The target is an Hsp70 family protein from Rhodobacterales.

Target sequence: MARQSRSLGIDFGTSNSAAGYLVDGQPRLVTMAPGQTTLPSTFFFDFETRRTLIGEGANRALIDGAEGRFMRALKRVLGTSLMHEPRQILNERTTFVAVIARFLAQIKAQAEAQAGAPFDHVLSGRPVVFHGVSDPREAQAQDDLRQCYLAAGFAHVDFMAEPEAAAIASPSVTAVNTSLKEWRACGNRARILSDTIDSR

Starting nanobody, numbered sequentially like the target: EVQLVESGGGVVQPGGSLRLSCAASGSSLTILESAWYRQAPGKQRELVALITDNGKTGSADSVKGRFTISRVNAKDTVYLQMNSLRPEDTALYYCYMLIFSYFNAQDYWGQGTLVTVSS

Predicted complex (target, then binder):
Amino acid sequence: MARQSRSLGIDFGTSNSAAGYLVDGQPRLVTMAPGQTTLPSTFFFDFETRRTLIGEGANRALIDGAEGRFMRALKRVLGTSLMHEPRQILNERTTFVAVIARFLAQIKAQAEAQAGAPFDHVLSGRPVVFHGVSDPREAQAQDDLRQCYLAAGFAHVDFMAEPEAAAIASPSVTAVNTSLKEWRACGNRARILSDTIDSR
Amino acid sequence: EVQLVESGGGVVQPGGSLRLSCAASGSSLTILESAWYRQAPGKQRELVALITDNGKTGSADSVKGRFTISRVNAKDTVYLQMNSLRPEDTALYYCYMLIFSYFNAQDYWGQGTLVTVSS
């Protein structure tokens, strides 16, 4: 029986997203589609069925001309006043917190289906696209993303420490691998979560 | 299509002042963030100052106390007030905006306006 962490690592990227978790202390990436460990950061809400599609499913719905709302690059809205302003978005009045939460909830569900177990903790990559530590929007963006994770059904939300040398060539996959490395480097947190799943 | 138009560049003596402006054209725009970047010959483009849609600002250490970014409410225009100019401020200055329209958030860049600080 493989030991699995209760934590899901997520990189919610502007163009692509990725997720992963630990099995016997080793990283395992979530398969988003056959042969793919990244997911386009796209969202489609079908007005008739009221279903939410993400990634390639969202892209297909757009191409097929389905009646609904297509959105992309929602990460770029984080930290702005648009996040909390009620608007007509999903053929109903809602906020971008709720929209992004639906996207993240589908990643959570796909990860749980693959792992065969629930994830109640998320370790999120810190967004590099928020212009570093001097950007006045960065703190608000992190708080907004925390709210999105909570609305997506995670009970606990942590952000990885910002590494000094986080130069990443393949942002979504590399950022998730960096998050998993931070889990191992922070030893105590990953060990505690692993012990909770396996020992308790 | 959204276009950014900069103006206000020119030649000025050290210690002088200039005010750059940048206007976004288009309908139904929501500007999420505005900024000024600069690029001196032989150097990489660098952030000078930014302003968020709720009015918070940030700036590079090299220009703090000398440059002020601002935005006029109800206008799609951002300004950079540049005081106490130095020869090392000579650069091509680019306007940047993050704009949400048609359910998409995209970055837009101006073509640049030249600032030359020389005696």

All structures and outcomes here were computed from predicted interfaces, not measured.

## Design 1: position 106

Gln106→Asp in the binder's CDR3 ranked higher than the start and was kept. Glutamine had only grazed target Arg72 and Arg76, whereas aspartate formed a salt bridge with Arg72. A negative charge probably suited this basic patch.

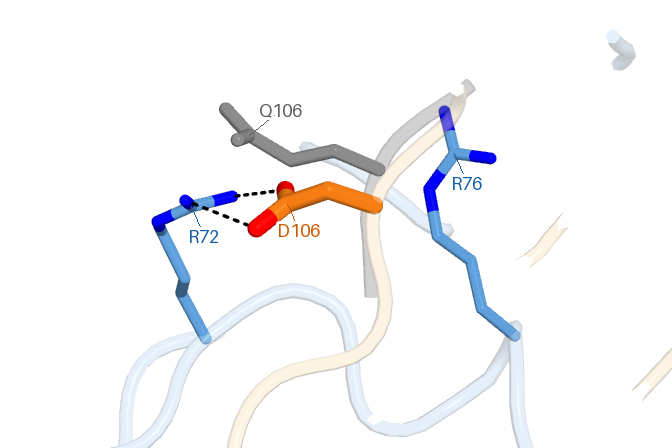
Gln106→Asp near target Arg72 and Arg76, with the old side chain gray, the new one orange and target residues blue. Dashes in these pictures mark polar contacts in a single prediction; some don't hold up in repeat predictions, and the text doesn't count them.

## Design 2: position 105

Ala105→Gln in CDR3 ranked far below the best design so far and was dropped. Alanine had lightly touched target Arg76 and Val77; with glutamine, the binder could not be placed reliably. The longer side chain may have lacked room.

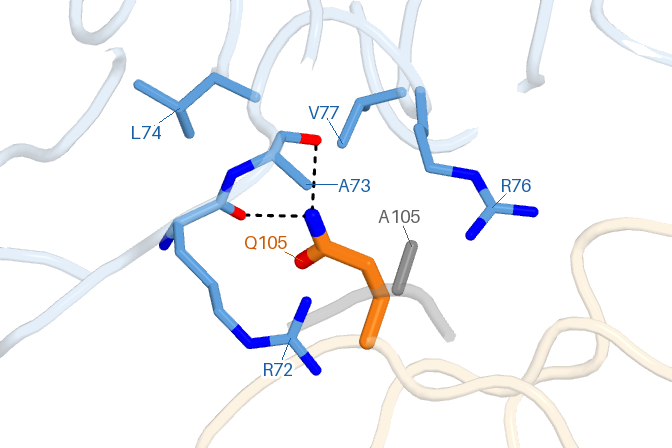
Ala105→Gln near target Ala73, Arg76 and Val77.

## Design 3: position 102

Tyr102→Asp in CDR3 improved predicted binding and was carried forward. Neither residue contacted the target consistently, so direct contacts did not explain the gain, although binder Leu98 now rested against target Arg76.

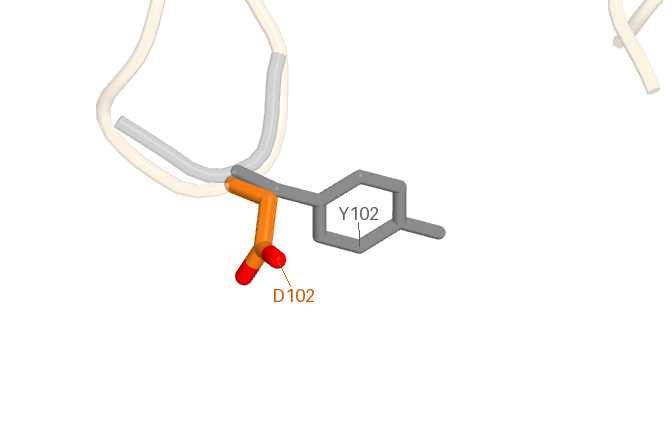
Tyr102→Asp, with no target residue close enough to draw.

## Design 4: positions 52 and 98

Thr52→Tyr in CDR2 with Leu98→Tyr in CDR3 greatly underperformed in silico and was discarded. Tyr52 added a hydrogen bond to target Asp135, and Tyr98 one to the backbone of target Arg76. However, binder Leu50 and Lys56 lost their packing on target Pro136, suggesting that one or both bulky rings displaced their neighbours.

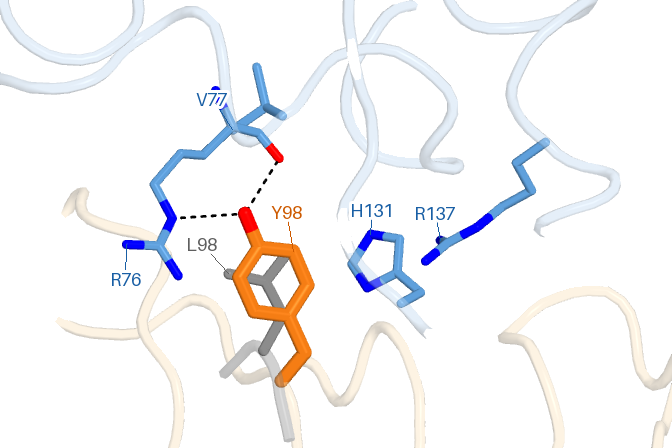
Leu98→Tyr near target Arg76, His131 and Arg137.

## Design 5: positions 32, 53, 58 and 103

Leu32→Ile in CDR1, Asp53→Asn and Gly58→Arg in CDR2, and Phe103→Leu in CDR3 together ranked far worse and were dropped. Binder Leu32 and Asp53 had held the target's Thr80–Leu82 stretch, while Phe103 lay against target Arg69, Met71 and Ile89. The new binding arrangement was uncertain, and no single change could be blamed.

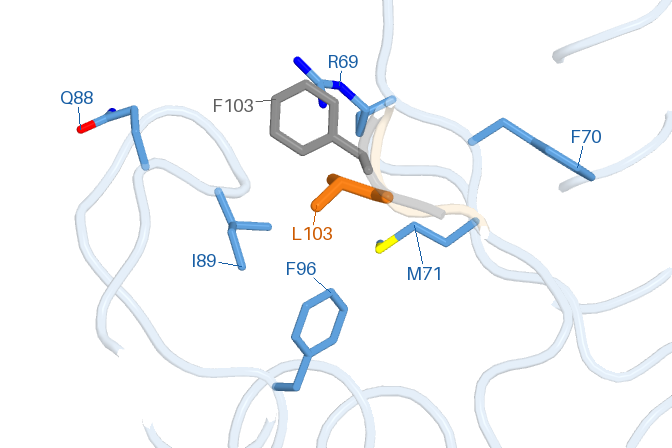
Phe103→Leu near target Arg69, Met71 and Ile89.

## Design 6: positions 50, 59, 103 and 104

With Leu50→Val and Ser59→Phe in CDR2, plus Phe103→Asn and Asn104→Val in CDR3, the modelled interface deteriorated, and none was kept. Val50 still reached target Pro136, and Phe59 found no stable partner. Asn103 lost target Ile89, while valine's nonpolar side chain could not replace Asn104's hydrogen bond to the target Arg72 backbone. Either loss may have contributed.

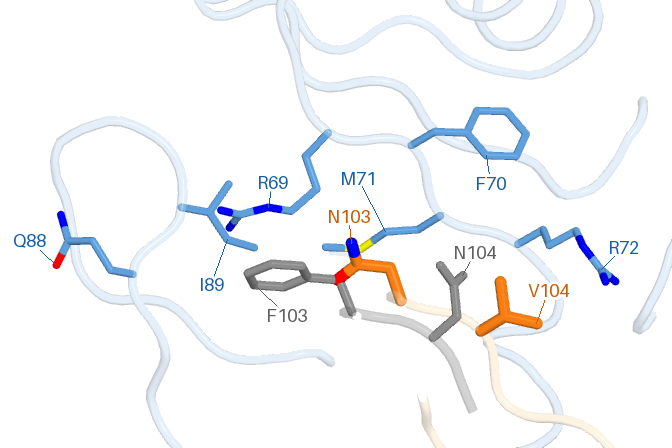
Phe103→Asn and Asn104→Val near target Met71, Arg72 and Ile89.

## Design 7: position 105

Ala105→Pro left predicted binding essentially unchanged and was not adopted. Proline, which has no backbone NH, gave up alanine's backbone hydrogen bond with target Arg76 but packed against target Ala73 and Arg76. The effects may have cancelled.

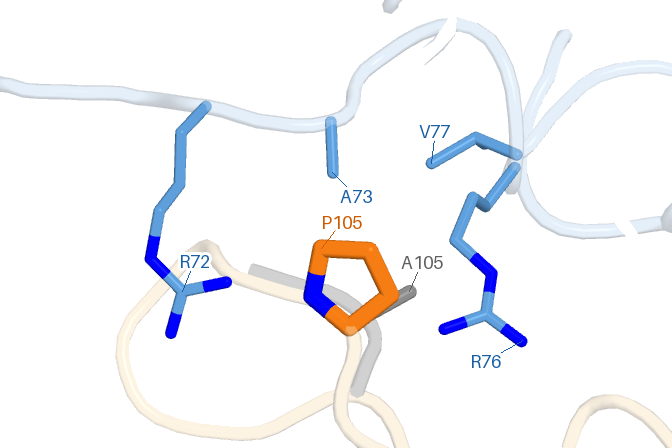
Ala105→Pro near target Ala73, Arg76 and Val77.

## Design 8: positions 106 and 107

Asp106→Trp and Asp107→Leu in CDR3 sharply reduced predicted binding, so both aspartates stayed. They had formed salt bridges with the target's Arg72 and Arg76, which hydrophobic side chains cannot do. That loss plausibly explained why no dependable complex emerged.

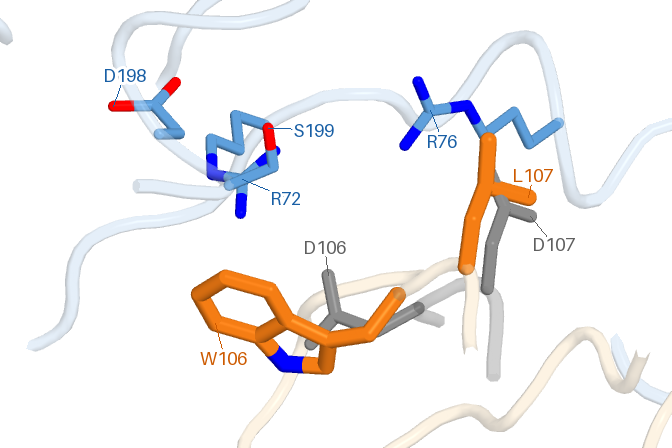
Asp106→Trp and Asp107→Leu near target Arg72 and Arg76.

## Design 9: positions 33, 54, 103 and 105

The combination of Glu33→Arg in CDR1, Asn54→Thr in CDR2, Phe103→Gly and Ala105→Pro ranked lower and was set aside. Arg33 hydrogen-bonded to the target backbone at Arg76 and Leu78 but forfeited glutamate's salt bridge with target Arg137, to which Thr54 made a hydrogen bond. Gly103 shed the ring's packing, and Pro105 sat as in design 7. The charge reversal was a plausible cause, though not isolated.

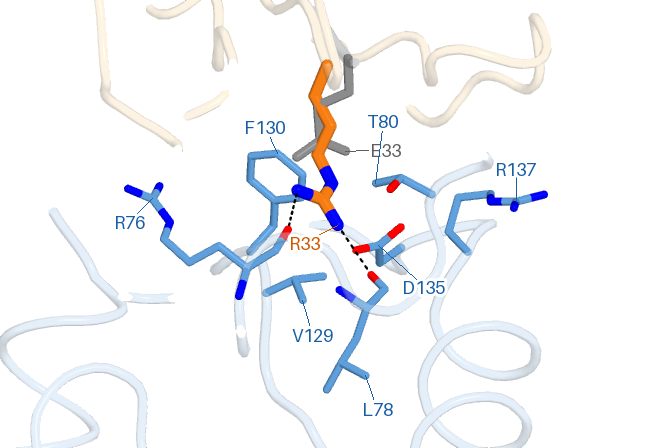
Glu33→Arg near target Arg76, Phe130 and Arg137.

## Design 10: position 53

Asp53→Val in CDR2 ranked much lower and was rejected. Aspartate had rested on target Thr80 and hydrogen-bonded to both the backbone and side chain of target Ser81. Valine's side chain cannot make those bonds, and the binder's placement became uncertain, suggesting that they served as an anchor.

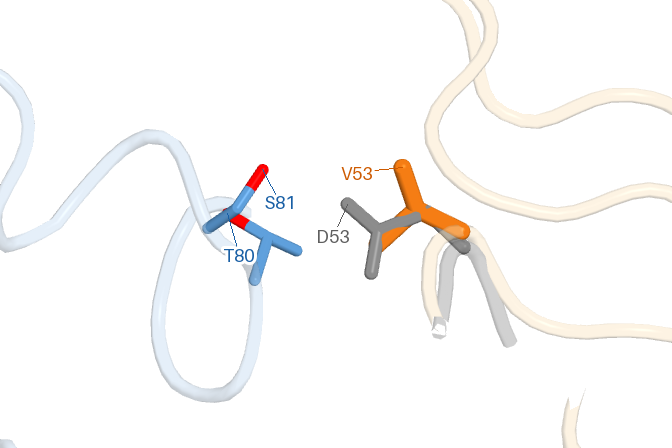
Asp53→Val near target Thr80 and Ser81.

## Design 11: position 32

Leu32→Ile alone underperformed in silico, so CDR1 kept its leucine. Both isomers packed against target Thr80 and Leu82, leaving no obvious explanation in the contacts. Isoleucine branches closer to the backbone and may have fitted less comfortably.

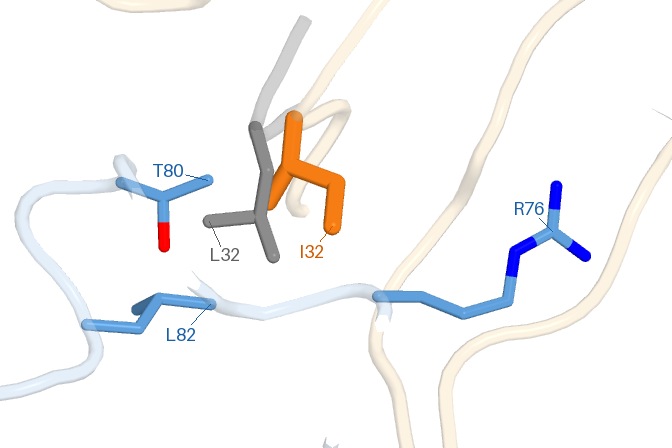
Leu32→Ile near target Arg76, Thr80 and Leu82.

## Design 12: positions 58 and 98

Gly58→Ala with Leu98→Glu ranked about level with the best design so far, still design 3, and was not kept. Ala58 only brushed the target loop around Pro136. Glu98 replaced leucine's packing on target Arg76 with salt bridges to target Arg76 and Arg137. The cost of removing water from the new charge may have offset them.

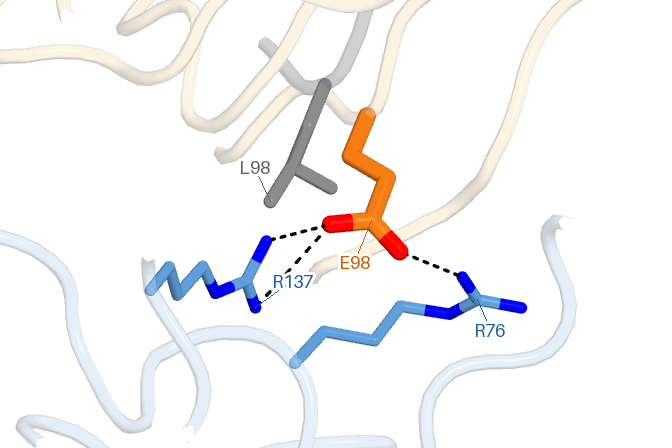
Leu98→Glu near target Arg76 and Arg137.

## Design 13: positions 96 and 103

After Tyr96→Trp and Phe103→Val in CDR3, predicted binding was reduced, and neither was retained. Either ring at binder position 96 merely skimmed target Phe130. Val103 shifted onto target Phe70 and paired its backbone with that of target Arg72. This rearrangement cost binder Asn104 its hydrogen bond and Asp106 its salt bridge to that arginine, possibly explaining the decline.

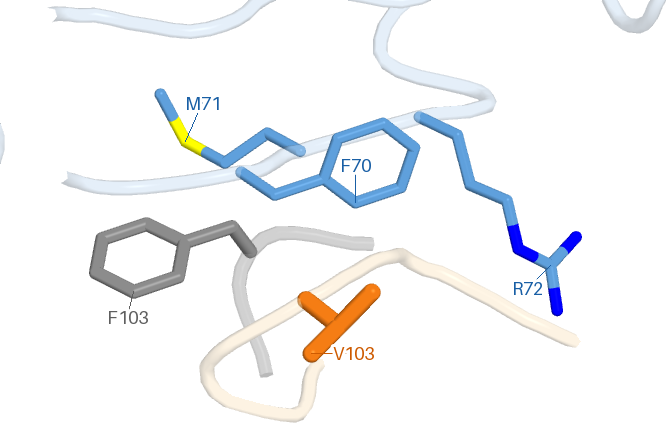
Phe103→Val near target Phe70, Met71 and Arg72, with the old binder overlaid on the new pose.

## Design 14: positions 30, 58, 103 and 105

Thr30→Arg in CDR1, together with Gly58→Ala, Phe103→Trp and Ala105→Pro, outperformed design 3 in silico, and all four were carried forward. Where threonine had lacked a stable contact, Arg30 formed a salt bridge with target Glu85, hydrogen-bonded to Ser81 and leaned on Leu82. Trp103 kept phenylalanine's partners and added target Arg87, Gln88 and Phe96. Ala58 settled on target Pro136, and Pro105 on target Ala73 and Arg76. Those last two changes had appeared in neutral designs, pointing toward Arg30 or Trp103 without isolating either.

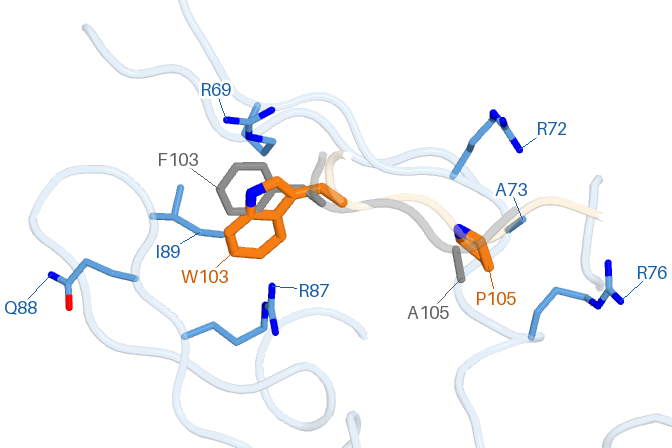
Phe103→Trp and Ala105→Pro near target Arg69, Ala73, Arg76 and Ile89.

## Design 15: positions 29 and 103

With Leu29→Phe in CDR1 and Trp103→Gly, the modelled interface improved, making this the best design so far. Neither residue at position 29 engaged the target steadily, and glycine gave up tryptophan's broad packing. Elsewhere, binder Glu33 gained a hydrogen bond to target His131, Leu50 reached target Asp135, and Pro105 reached target Val77. A more flexible CDR3 may have let the binder settle differently, but the two changes were not separated.

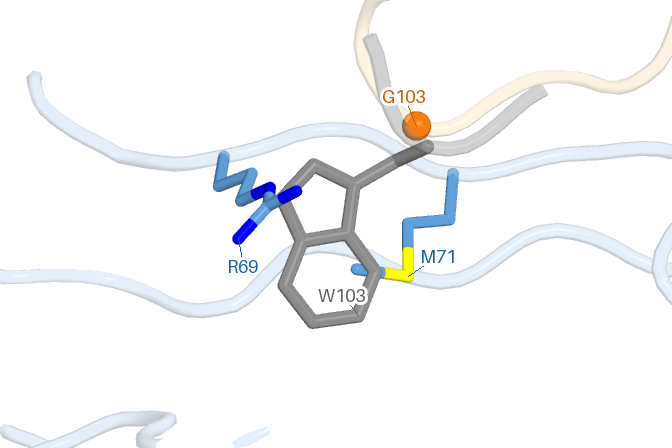
Trp103→Gly near target Arg69 and Met71, with the old binder overlaid on the new pose.

## Design 16: position 98

Leu98→Val ranked worse than design 15 and was dropped. Valine packed against target Arg76, which leucine had only grazed in that design, but the recently gained contacts of binder Leu50 and Pro105 disappeared. Those losses may have outweighed the closer local fit.

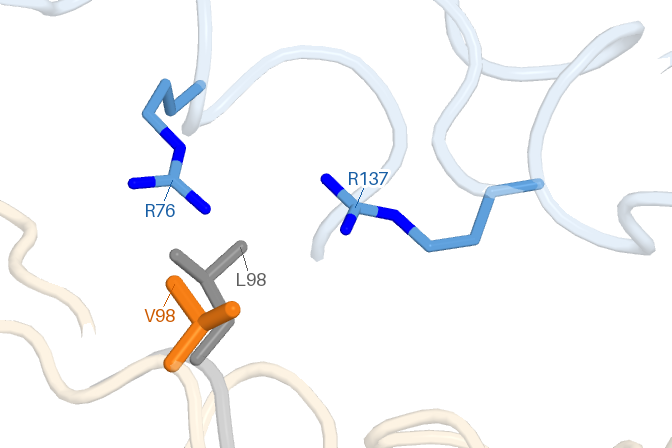
Leu98→Val near target Arg76 and Arg137.

## Design 17: position 58

Ala58→Pro in CDR2 reduced predicted binding and was not kept. Both residues lay against target Pro136, but binder Leu50 lost its contact there. Proline's constrained backbone may have shifted this part of the binder.

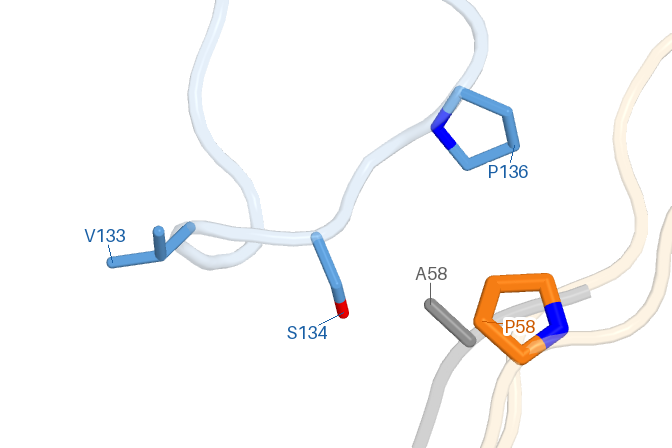
Ala58→Pro near target Val133, Ser134 and Pro136.

## Design 18: positions 30 and 33

Arg30→Thr and Glu33→Arg in CDR1 ranked far lower and were discarded. The salt bridges to target Glu85 and Arg137 that these positions had made vanished, and Arg33 lay on target Phe130 instead. Target His131 also lost its contacts with binder positions 33, 37, 47 and 50. A new salt bridge from binder Asp53 to target Arg137 apparently could not compensate.

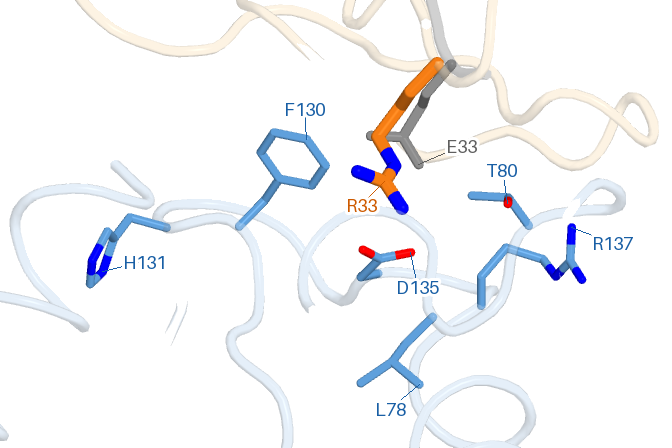
Glu33→Arg near target Phe130, His131 and Arg137.

## What the predictions favored

Design 15 was the overall best and ranked far above the start. It carried Leu29→Phe, Thr30→Arg, Gly58→Ala, Tyr102→Asp, Phe103→Gly, Ala105→Pro and Gln106→Asp.

Final sequence: EVQLVESGGGVVQPGGSLRLSCAASGSSFRILESAWYRQAPGKQRELVALITDNGKTASADSVKGRFTISRVNAKDTVYLQMNSLRPEDTALYYCYMLIFSDGNPDDYWGQGTLVTVSS

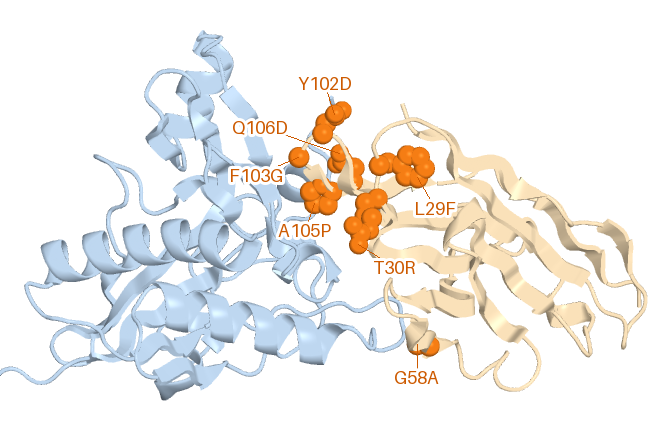
The final complex, with the target pale blue, the binder pale orange and side chains that differ from the start as orange spheres.

The predictions favored acidic binder residues facing the target's arginines: Asp106 with Arg72, Asp107 with Arg76, and Glu33 with Arg137. Along the target's Thr80–Glu85 stretch, they favored binder Leu32 for packing and Asp53 for hydrogen bonds, probably helped by Arg30. Binder Phe100 supplied hydrophobic contact with target Val77, Leu82 and Phe96, while binder Asn104 bonded to the target Arg72 backbone. Binder Tyr37, Leu47, Leu50, Lys56 and a small Ala58 covered the target's His131–Pro136 loop. Binder position 105 suited compact alanine or proline, and position 103 needed no large ring in the final context.

The single changes to avoid were glutamine at 105, valine at 53 or 98, isoleucine at 32 and proline at 58. Combined changes also argued against arginine at 33, hydrophobic residues at 106 and 107, and paired tyrosines at 52 and 98. Added contacts often failed to improve predicted binding when established ones were lost.